Researcher: The target is the bacterial Killer protein: MIKSFKHKGLRKFFETGSVSGIQPGHKQKLRIRLIALDTATCIEDMNTPGWRLHSLKGDRQGLWAIDVNRNWRIVFEFKDGNAYIVDYEDYH

The starting nanobody, numbered sequentially along its chain, is: QLQLVESGGGLVQAGGSMRLSCAASGSVSRYAVGWHRQAPGKQRELVAAILFGYTYYDDSVKGRFTISRDNTKNTVYLQMNSLKVEDTAVYYCARGGDSSTEESYWGQGTQVTVSS

Modeller: All structures and binding outcomes here are a model's predictions, not experimental measurements.

Researcher: In the binder's CDR3, D98 makes a backbone-to-backbone hydrogen bond with target G50. What does D98→Q do?

Modeller: It is predicted to diminish binding, and the mutant cannot be placed reliably on the target. Glutamine could make the same backbone bond, so that contact doesn't explain the loss.

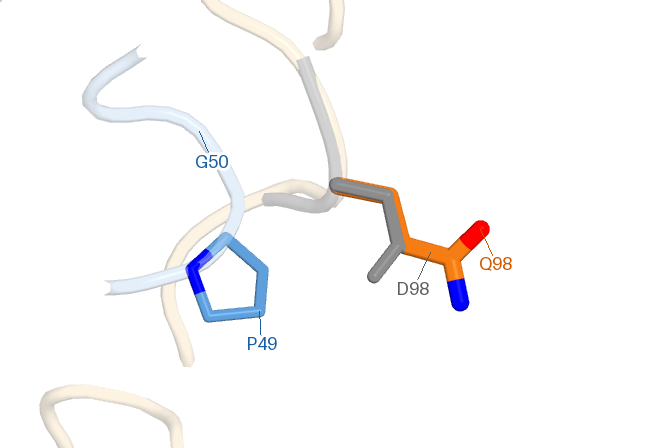
D98→Q beside target P49 and G50, with the old side chain gray, the new one orange and target residues blue. Only one of the repeated predictions is pictured each time, with dashes for its possible hydrogen bonds; some don't hold up in repeat predictions, and the text doesn't count them.

Researcher: Binder R30, in CDR1, hydrogen-bonds to the backbone of target N47 and rests on P49, while T101, in CDR3, lies against target R70. What about R30→Y + T101→I?

Modeller: By the model, this mutant is less likely to bind than the start. Its position is uncertain, and neither swap can be blamed alone.

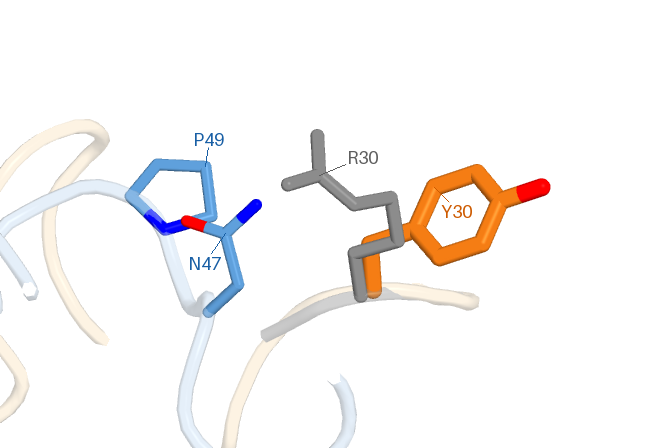
R30→Y, overlaid on the earlier design's pose, near target N47 and P49.

Researcher: And R30→G + F52→R? Binder F52, in CDR2, only grazes target D45 and T48.

Modeller: Predicted binding is about unchanged, so the start remains the current lead. G30 brushes target T48 and P49, and the binder's new R52 takes over hydrogen bonding to the N47 backbone. One arginine may compensate for the other.

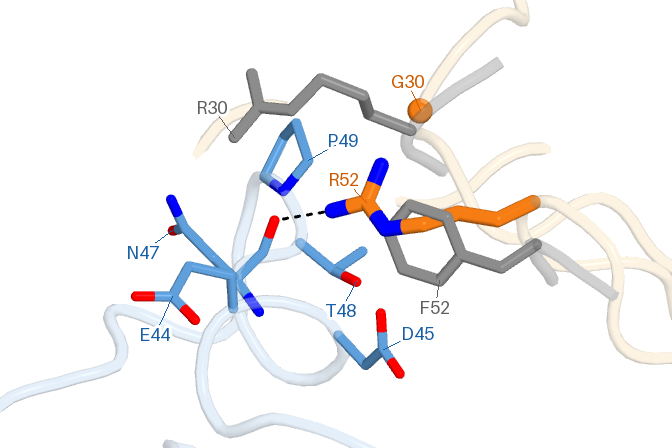
F52→R and R30→G with target E44, D45, N47, T48 and P49.

Researcher: Back at binder D98, with its backbone bond to target G50, how does D98→L fare?

Modeller: The model expects diminished binding and settles on no dependable arrangement. Both polar glutamine and nonpolar leucine fall short, which may reflect an effect on this loop's shape.

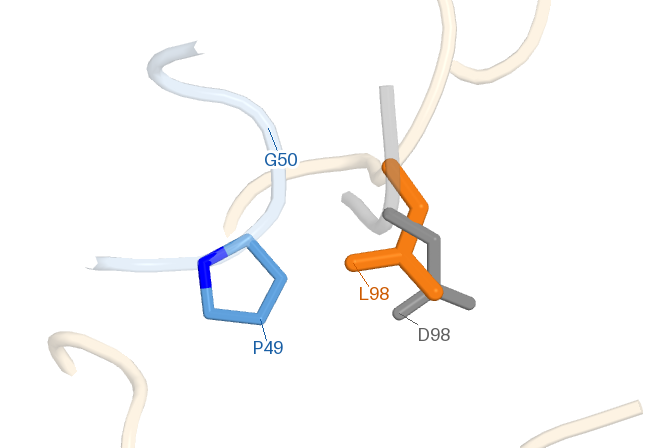
D98→L, overlaid on the earlier design's pose, beside target P49 and G50.

Researcher: S104, in CDR3, has no consistent contact with the target. What happens with S104→D?

Modeller: That swap is predicted to boost binding and enters the current lead. D104 just reaches target K29, and binder R44 gains a backbone hydrogen bond to target Q28. Attraction between the acid and the lysine plausibly helps.

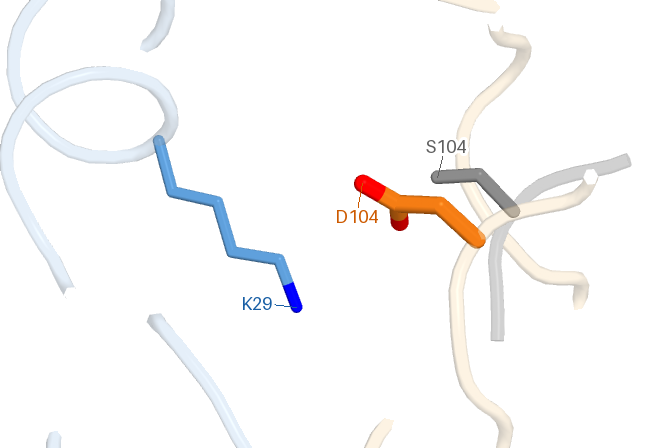
S104→D near target K29.

Researcher: In the same loop, S99 lightly touches target G50. What about S99→T?

Modeller: It makes little difference to predicted binding, so serine stays. Threonine touches G50 just as lightly, and its extra methyl group apparently adds nothing useful.

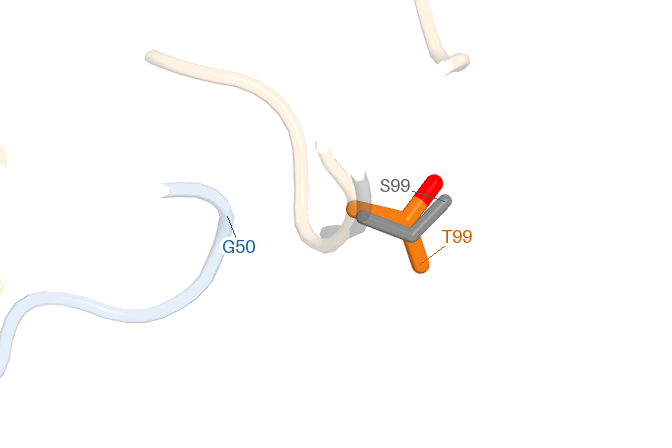
S99→T beside target G50.

Researcher: G96, also in CDR3, makes no lasting target contact. How does G96→E do?

Modeller: The mutant is more likely to bind, by the model, and becomes the current lead. E96 forms salt bridges with target K29 and R33 and a hydrogen bond to W51. Glutamate seems to have the reach and charge for a basic patch that glycine leaves unused.

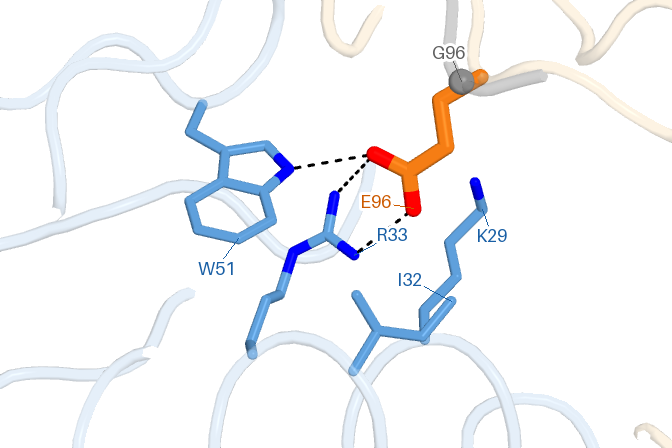
G96→E among target K29, I32, R33 and W51.

Researcher: A32, in CDR1, sits against target I32, and G97, in CDR3, skims target G50. What comes of A32→V + G97→P?

Modeller: Together they are predicted to boost binding, and both are kept. V32 contacts target W51 as well as I32, while P97 grazes target K29 and G50. Valine may fill a hydrophobic gap and proline may stiffen the loop, but their contributions can't be separated.

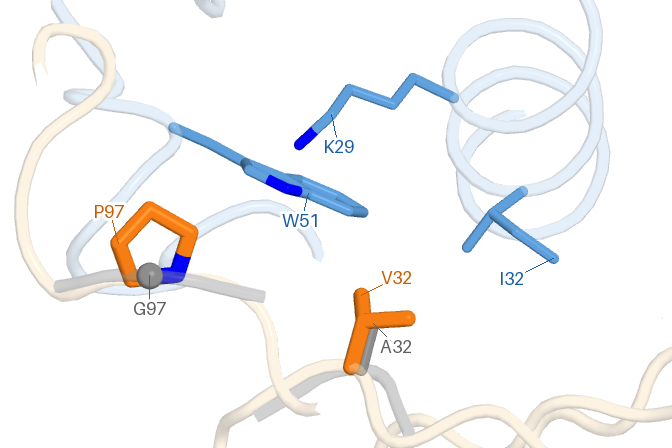
A32→V and G97→P with target K29, I32 and W51.

Researcher: In the current lead, D104 now forms a salt bridge with target K29. What does D104→I do?

Modeller: Binding is expected to diminish, so aspartate stays. Isoleucine lies against target Q28 and K29 but cannot pair with a charge, and binder E96 also loses its bridge to K29. Nonpolar contact seems a poor substitute beside this lysine.

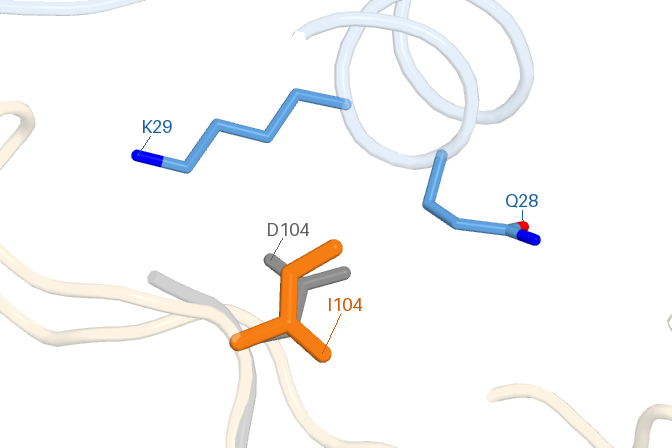
D104→I near target Q28 and K29, with the old binder overlaid on the new pose.

Researcher: Binder D98 now only brushes target P49 and G50. What about D98→P?

Modeller: Predicted binding holds about level, and the swap is not kept. P98 makes the backbone bond with target G50, and binder T101 gains a backbone hydrogen bond to target R70. The acid looks dispensable here, perhaps because loop shape matters more than charge. Glutamine and leucine sit in an earlier background, so they aren't directly comparable.

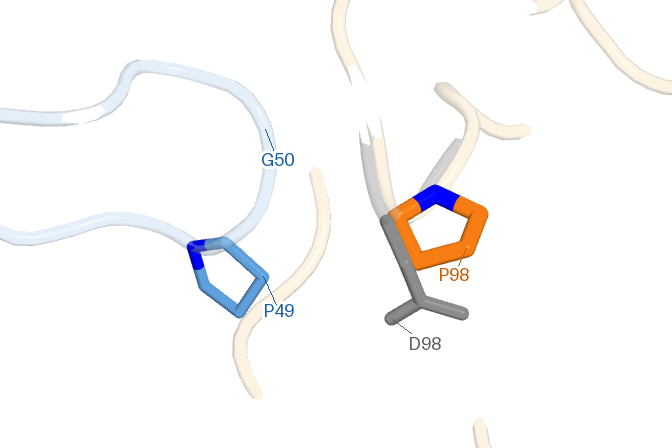
D98→P beside target P49 and G50.

Researcher: Binder F52 makes glancing contact with target D45, N47 and T48. How does F52→K fare?

Modeller: A boost in binding is predicted, and K52 joins the current lead. It touches those residues and target E44, all lightly. No salt bridge appears, but a positive charge probably suits the nearby acids. Arginine here comes paired with R30→G, which could mask a similar benefit.

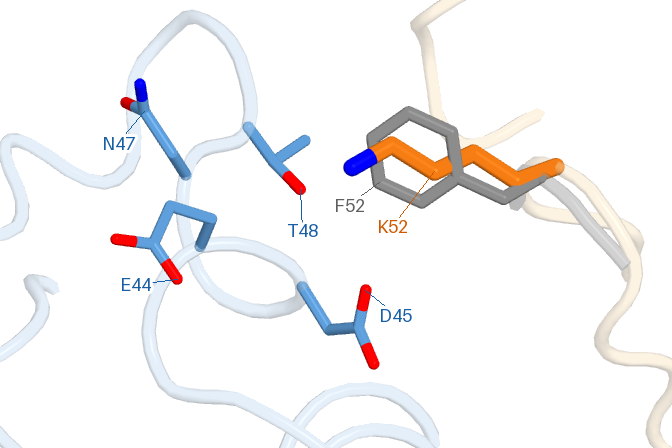
F52→K near target E44, D45, N47 and T48.

Researcher: Y31, in CDR1, rests on target P49. What happens with Y31→L?

Modeller: By the model, this mutant is far less likely to bind. Leucine still meets P49, but binder Y56 loses contact with target I32, and binder T101 with target R70. Aromatic rings stack well on proline, and this one may help orient the whole nanobody.

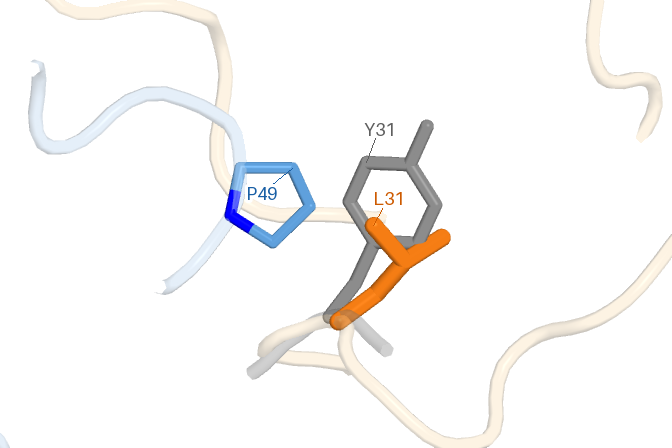
Y31→L beside target P49.

Researcher: Binder V32 contacts target I32 and W51. S100, in CDR3, hydrogen-bonds to target D67, lies against D67 and N69, and shares a backbone bond with R70. What about V32→L + S100→Y?

Modeller: The pair is predicted to diminish binding sharply. L32 keeps target I32 but loses W51. Y100 leans on target R52, D67 and R70 without either of serine's hydrogen bonds. Both sites may prefer smaller side chains, though either swap could account for most of the drop.

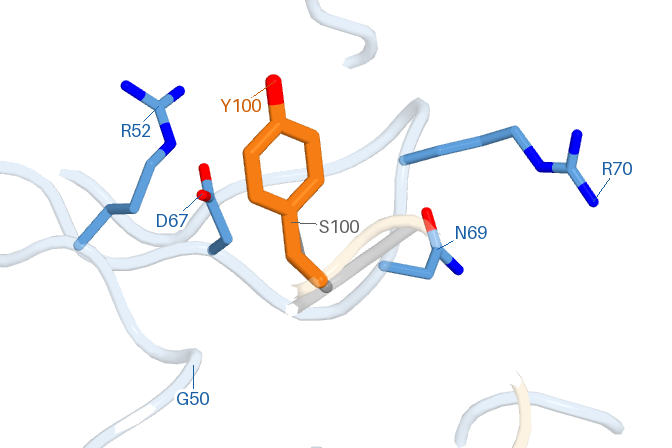
S100→Y among target G50, R52, D67, N69 and R70.

Researcher: Binder E96 pairs with target K29 and R33 and hydrogen-bonds to W51. What does E96→S do?

Modeller: It leaves the nanobody less likely to bind, by the model. Serine holds no steady target contact, and binder V32, A49 and Y54 lose touch with target W51, I32 and A36, respectively. Like glycine, it lacks the length and charge that seem to anchor this region.

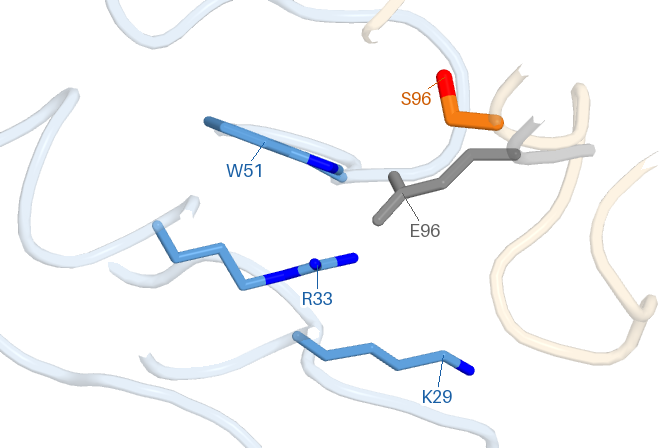
E96→S with target K29, R33 and W51.

Researcher: Y56, in CDR2, lies across target R31, I32 and I35. How does Y56→A do?

Modeller: Diminished binding is the prediction, so tyrosine stays. Alanine reaches only R31, and target I32 gains contact with binder L51 while losing binder A49. A methyl group probably covers too little of this helix.

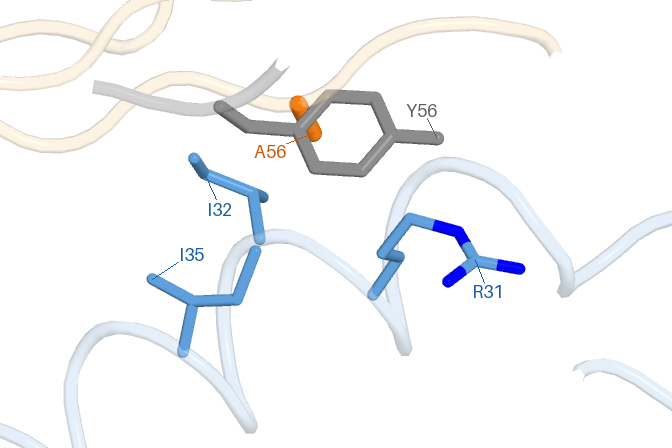
Y56→A beside target R31, I32 and I35.

Researcher: Nearby, binder Y54 sits against target A36 and T39. What about Y54→L?

Modeller: This swap is predicted to boost binding and is kept. Leucine retains both contacts and adds target I35. Its branched, nonpolar side chain may fit this largely hydrophobic helical surface better than a flat ring does.

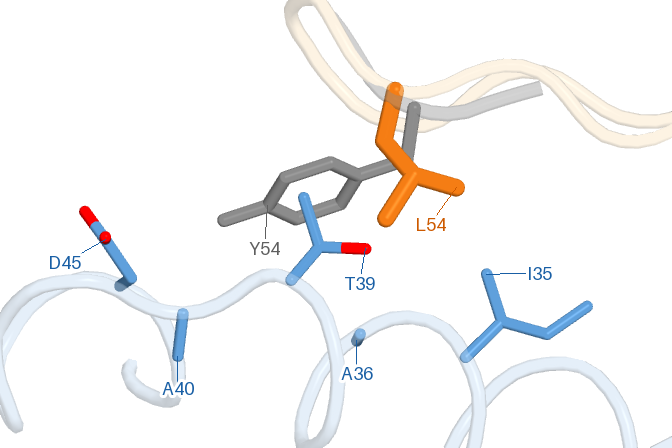
Y54→L with target I35, A36, T39, A40 and D45.

Researcher: Which design ranks highest overall?

Modeller: The one carrying A32→V + F52→K + Y54→L + G96→E + G97→P + S104→D. By the model, it is far more likely to bind than the start, and its interface is predicted with confidence. Its sequence is: QLQLVESGGGLVQAGGSMRLSCAASGSVSRYVVGWHRQAPGKQRELVAAILKGLTYYDDSVKGRFTISRDNTKNTVYLQMNSLKVEDTAVYYCAREPDSSTEEDYWGQGTQVTVSS

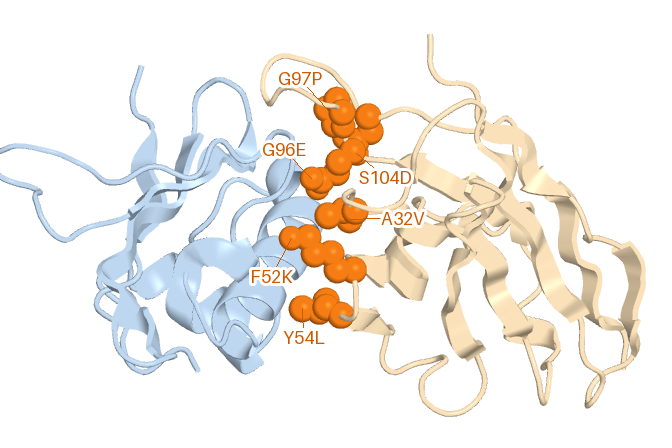
The final complex, with the target pale blue, the binder pale orange and side chains that differ from the start as orange spheres.

Researcher: What does this target want from a binder?

Modeller: The predictions favor acids at binder positions 96 and 104, which in the final design pair with target R33 and K29, respectively. They also favor nonpolar cover for target I32, I35, A36 and W51, supplied by binder V32, A49, L51, L54 and the large ring of Y56. Along the target's loops, they support binder Y31 against P49, a backbone bond from position 98 to G50, and probably a small hydrogen-bonding residue at 100 facing D67. Near target E44 and D45, lysine is preferred to phenylalanine at binder position 52.

They argue against removing either acid, trading the binder's Y31 for leucine or Y56 for alanine, and enlarging positions 32 and 100 together. At least in the starting background, they also disfavor glutamine or leucine at 98 and the combination R30→Y + T101→I.